# Minibinder variants against a putative redox protein from Archaeoglobaceae

The target is a putative redox protein, regulator of disulfide bond formation, from Archaeoglobaceae.

Target sequence: MKVRKSVDCIGMFCPTPLFEARKAVEEVEVGEIVEVLADDPSAKKDIPEWAERAGHEVVDVKEDDGVFIIKIRRGV

Starting binder: SRRDRPEARKLLRVFLRQYFVIVRSRAPRAQRMRRIRTLIALFEEFARDVRGPFRGSLSPAEMRTHRWLGRAMRALLRRLEQ

Structure prediction before any mutation:
Amino acid sequence: MKVRKSVDCIGMFCPTPLFEARKAVEEVEVGEIVEVLADDPSAKKDIPEWAERAGHEVVDVKEDDGVFIIKIRRGV
Amino acid sequence: SRRDRPEARKLLRVFLRQYFVIVRSRAPRAQRMRRIRTLIALFEEFARDVRGPFRGSLSPAEMRTHRWLGRAMRALLRRLEQ
Repeated sequence: MKVRKSVDCIGMFCPTPLFEARKAVEEVEVGEIVEVLADDPSAKKDIPEWAERAGHEVVDVKEDDGVFIIKIRRGV
Repeated sequence: SRRDRPEARKLLRVFLRQYFVIVRSRAPRAQRMRRIRTLIALFEEFARDVRGPFRGSLSPAEMRTHRWLGRAMRALLRRLEQ
């Protein structure tokens, strides 16, 4: 599964990672995947929940050494 | 993209939560000031969405909350600047 764009939001407080994720998703085509890296604890829940309500698909959520790695497939 | 009322409401709740996270934070004042300034800037982007792609997505009660939050964030910044 190929990531079209990866956004590094490590060190950013929410909701900045969410807004960066929104921007990145608008920049790719429907069906393409954006990866977001964030370490603010709120991002783990907020970014996936936003993505689903916005009509996108959360295809993977991982945590590695305090960093959340969230992959979102653009749905609309 | 597809516009949905739950998306706008979700974003409003995110701003509300982050406002209270900053209010309750024990972080240094300088960090709290940076966070609230960033939150205000992003809230202004959200306000543009409410006038555009999310128009009509917030109920009258949610719009009152939106306006209150804008005022509350600016009041917090003024207090931190003292």

All structures and outcomes here come from computation, not from laboratory measurement.

## Helix 1 and the amino terminus

Step 1 makes Phe15Met in binder helix 1, where the phenylalanine rests against target Pro15 and Phe19. Predicted binding is far worse than that of the starting design, which remains the reference, the best design so far. The variant cannot be placed on the target with confidence. A flexible methionine probably substitutes poorly for a flat ring against these two cyclic side chains.

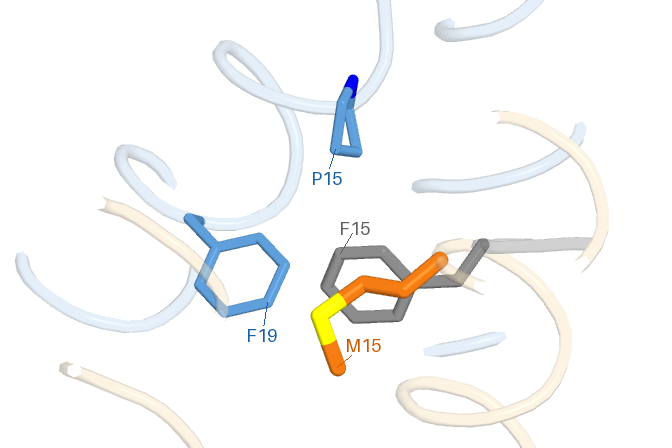
Phe15Met, with the old side chain in gray, the new one in orange, and target Pro15 and Phe19 in blue. Only one of the repeated predictions is pictured each time, with dashes for its possible hydrogen bonds; the discussion ignores those that don't recur across predictions.

Step 2 introduces Arg2Ile, replacing an arginine with no lasting target contact. Modelled affinity rises, and this variant becomes the reference. Binder Ile2 has no lasting partner either, so the contacts do not explain the gain.

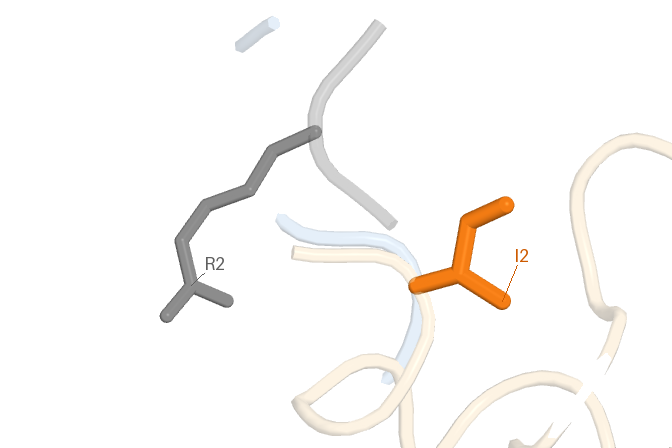
Arg2Ile, with the old binder superposed on the new pose and no target residue near enough to draw.

Step 3 tests Pro6Trp, where the proline lies against target Arg53. The computed effect on binding is strongly unfavorable, and the proline stays. The tryptophan reaches target Glu49, Trp50 and Arg53, but binder Lys10 loses its packing with the first two, and binder Glu7 leaves target Ala54. The large indole may gain its contacts by displacing its neighbors.

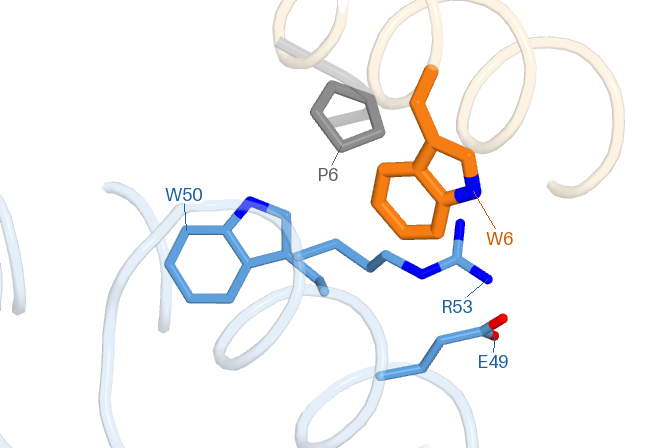
Pro6Trp beside target Glu49, Trp50 and Arg53.

## The target's Phe13–Pro15 loop

Step 4 places Gln31Leu in binder helix 2, where the glutamine touches target Phe13. Binding is predicted to be much worse than that of the reference, so the mutation is dropped. Leucine still meets that ring, while binder Lys10 loses contact with target Arg53. These small changes do not readily explain so large a loss.

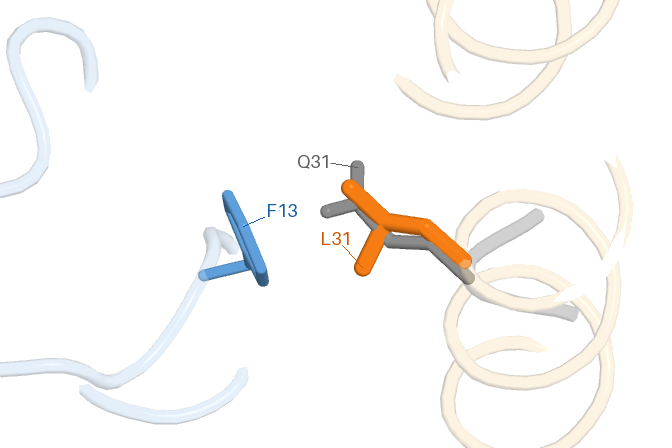
Gln31Leu beside target Phe13.

Step 5 combines Gln18Trp with Gln31Leu. Binder Gln18 lies against target Cys14 and Pro15 and hydrogen-bonds to target Ser42, while binder Gln31 touches target Phe13. Expected affinity falls sharply, and neither mutation is kept. No reliable bound arrangement emerges. Tryptophan might crowd the loop, but Gln31Leu is already very damaging alone.

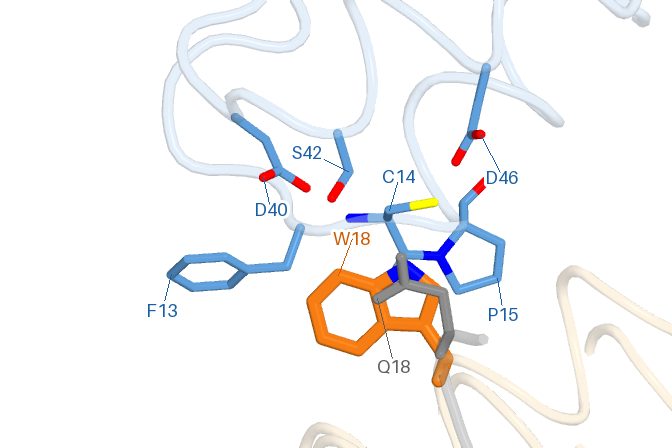
Gln18Trp among target Phe13, Cys14, Pro15, Asp40, Ser42 and Asp46.

## The target's Trp50 helix and binder helix 2

Step 6 makes Lys10Phe. The lysine runs along target Asp46, Glu49, Trp50 and Arg53, forming salt bridges with both acids. The predicted effect on binding is favorable, and the mutation joins Arg2Ile in the reference. Phenylalanine covers the same four residues without the salt bridges. Binder Glu7 trades its polar bonds to target Arg22 and Trp50 for contact with target Arg53, and binder Glu45 reaches target Phe19. Despite its charges, this patch seems to suit a ring, probably because the indole and the carbon stems of the charged side chains offer a nonpolar surface.

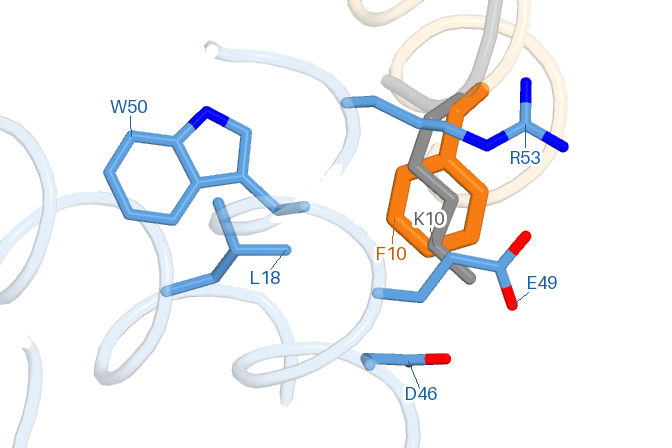
Lys10Phe with target Leu18, Asp46, Glu49, Trp50 and Arg53.

Step 7 pairs Glu7Asp with Gln18Val. The glutamate touches target Trp50, Arg53 and Ala54, and the glutamine touches target Cys14. Computed binding is worse than that of the reference, and both mutations are set aside. The aspartate contacts only target Trp50, with a hydrogen bond, and the valine meets target Cys14 and Pro15. Binder Leu11 shifts from target Trp50 toward Phe19 and Arg22, and binder Arg5 approaches that same arginine. Shorter reach and charge repulsion may both contribute, but the two mutations cannot be separated.

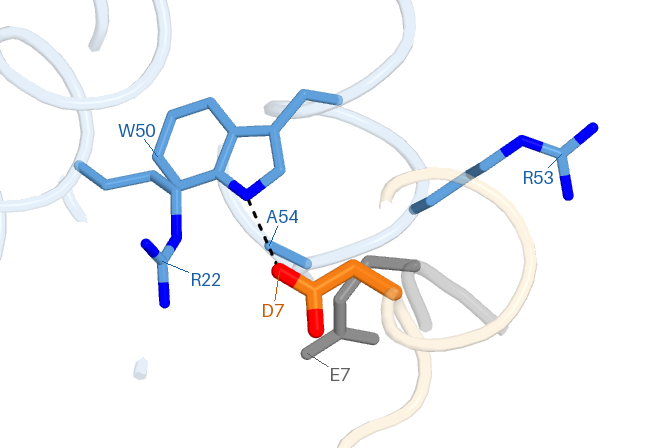
Glu7Asp with target Arg22, Trp50, Arg53 and Ala54.

Step 8 introduces Met33Leu at a helix 2 position lacking any persistent target contact. Predicted affinity holds steady, and the reference is unchanged. Leucine also stays out of the interface, consistent with a conservative exchange having little effect.

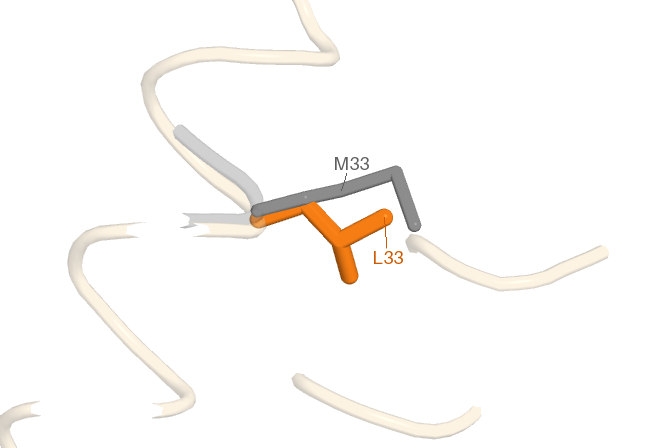
Met33Leu, with no target residue near enough to draw.

Step 9 tests Pro6Tyr with Leu39Phe. The proline now only grazes target Arg53, and the leucine, in helix 2, rests on target Pro15. The modelled effect on binding is unfavorable, and neither is retained. Tyrosine lies against target Arg53, but phenylalanine finds no stable partner. Losing the contact with target Pro15 is a plausible cause, as is a bulky ring at binder position 6.

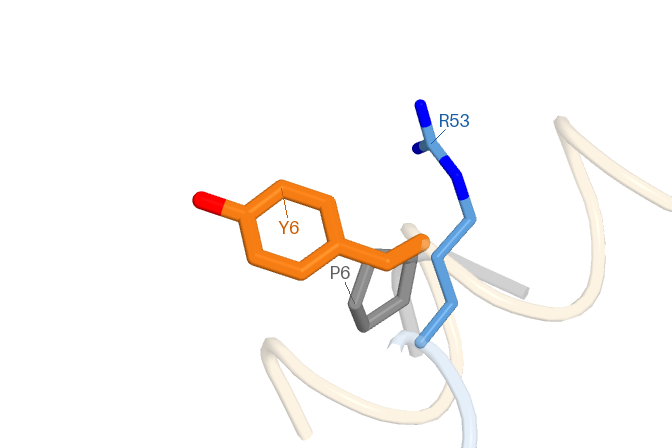
Pro6Tyr beside target Arg53.

Step 10 combines Ile2Arg, which restores the starting residue, with Pro6Ser. The isoleucine has no lasting contact, and the proline only brushes target Arg53. Predicted binding is better than that of the reference, and both mutations are carried forward. Binder Arg2 remains unengaged, whereas Ser6 sits against target Arg53 and forms hydrogen bonds with it, including through the backbone. Binder Arg3 reaches target Ala54, and binder Glu7 regains its bonds to target Arg22 and Trp50. A small polar residue probably suits this site, although the serine is not tested alone.

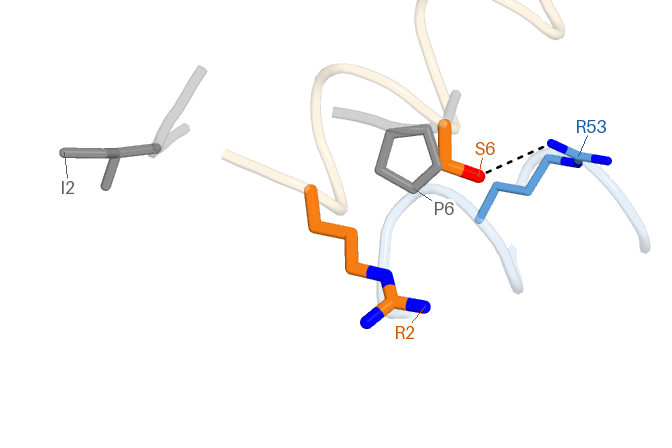
Pro6Ser and Ile2Arg, shown with target Arg53.

## The target loop and Asp46

Step 11 makes Gln18Glu, where the glutamine touches target Cys14. Computed affinity is essentially unchanged, and the reference stands. The similarly shaped glutamate keeps that contact, and binder Val14 meets target Leu18, but the added charge finds no salt-bridge partner.

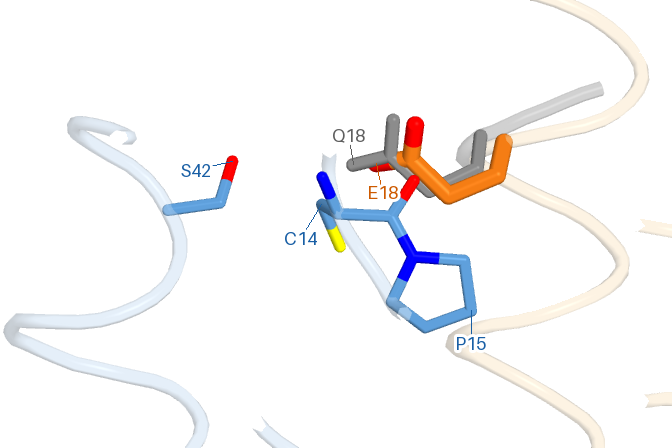
Gln18Glu with target Cys14, Pro15 and Ser42.

Step 12 tries Gln18Met at the same contact with target Cys14. The predicted effect on binding is neutral, so glutamine stays. Methionine also touches the cysteine, suggesting that this contact does not require an amide.

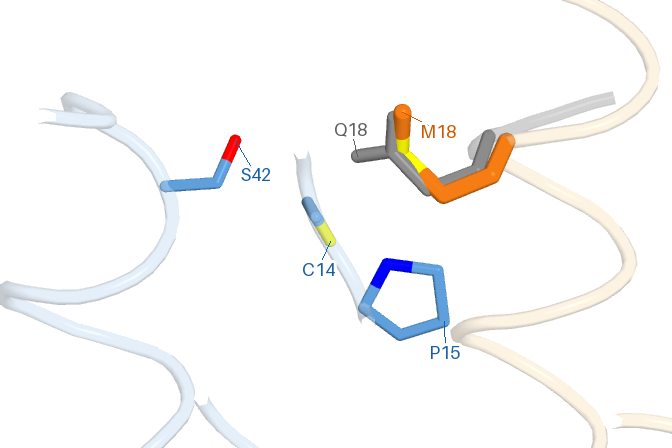
Gln18Met with target Cys14, Pro15 and Ser42.

Step 13 introduces Gln31Ile, replacing the glutamine that lies against target Phe13. Expected binding is on par with that of the reference, which is retained. Isoleucine makes no stable contact, so this packing appears dispensable here. The contacts do not explain the contrast with Gln31Leu, which is tested on a different reference.

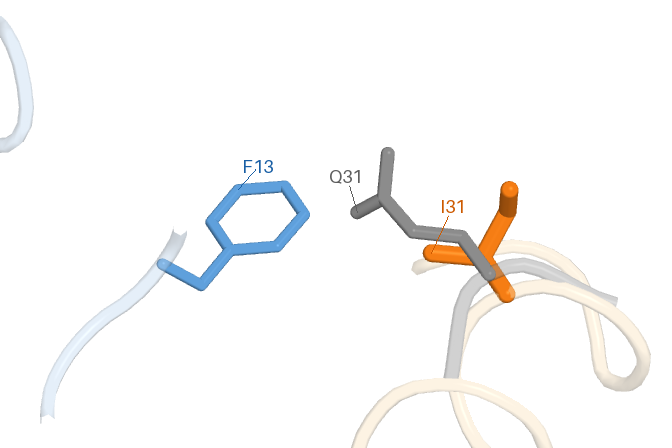
Gln31Ile near target Phe13.

Step 14 pairs Arg17Val with Leu39Arg. Binder Arg17 forms a salt bridge with target Asp46, and binder Leu39 rests on target Pro15. Modelled affinity falls steeply, and both mutations are discarded. Valine does not engage the target, the new arginine hydrogen-bonds to the backbone of target Cys14, and binder Gln31 leaves target Phe13. Either the lost salt bridge or a charge at a nonpolar contact could be responsible.

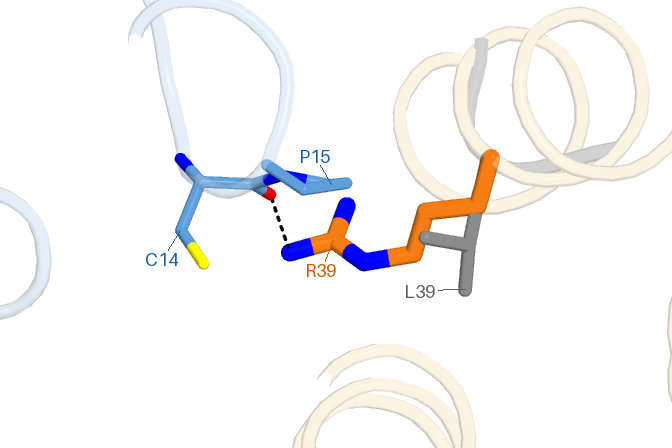
Leu39Arg with target Cys14 and Pro15.

Step 15 makes Arg17Ser alone, again replacing the partner of target Asp46. The computed effect on binding is negligible, and arginine stays. Serine has no steady partner, and binder Ser6 loses its packing against target Arg53. The salt bridge thus seems expendable, which points toward Leu39Arg in step 14 without clearing the valine.

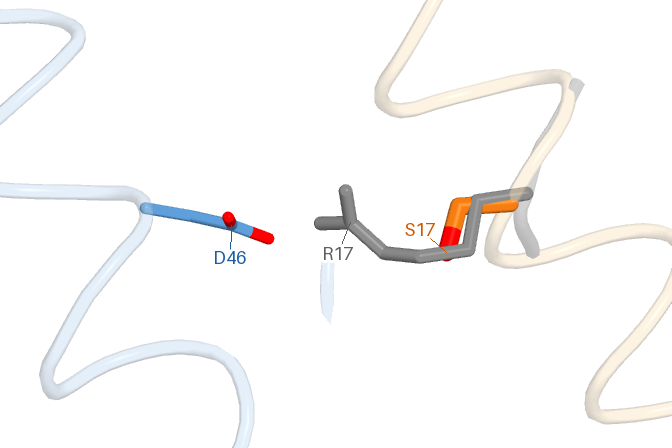
Arg17Ser near target Asp46.

Step 16 tests Arg17Tyr at the same salt bridge. Predicted binding is comparable to that of the reference, which stays in place. Tyrosine only skims target Ser42, while binder Gln18 gains a hydrogen bond to that serine and contact with target Pro15. Again, the charge pair appears to matter little.

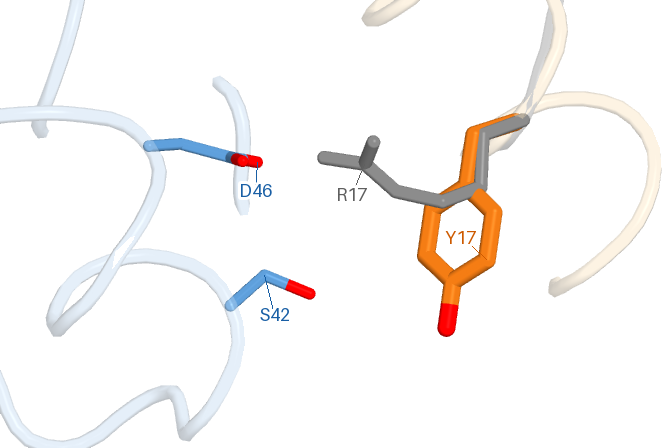
Arg17Tyr with target Ser42 and Asp46.

## The whole interface

The best design is that of step 10. It differs from the start by Pro6Ser and Lys10Phe and is predicted to bind far better.

Final binder: SRRDRSEARFLLRVFLRQYFVIVRSRAPRAQRMRRIRTLIALFEEFARDVRGPFRGSLSPAEMRTHRWLGRAMRALLRRLEQ

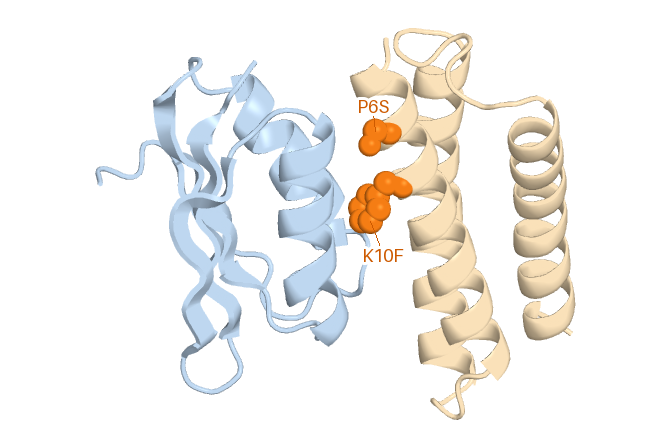
The final complex, with the target in pale blue, the binder in pale orange, and the side chains changed by Pro6Ser and Lys10Phe as orange spheres.

The predictions favor two aromatic residues on binder helix 1, each supported by a single-mutation comparison: Phe10 against target Asp46, Glu49, Trp50 and Arg53, and Phe15 against target Phe19. Paired mutations suggest, less firmly, a small hydrogen-bonding residue at position 6 for target Arg53, a glutamate at position 7 spanning target Arg22 and Trp50, and a leucine at position 39 on target Pro15. Binder Leu11 and Leu42 add nonpolar contacts, and binder Asp49 pairs with target Arg22, but none of these is varied.

Binder position 17 tolerates serine or tyrosine, and position 18 tolerates glutamate or methionine. The predictions disfavor methionine at 15, tryptophan at 6 and leucine at 31, and, in combinations, phenylalanine or arginine at 39. Overall, they favor well-fitted rings and a compact polar neighbor over preserving every salt bridge.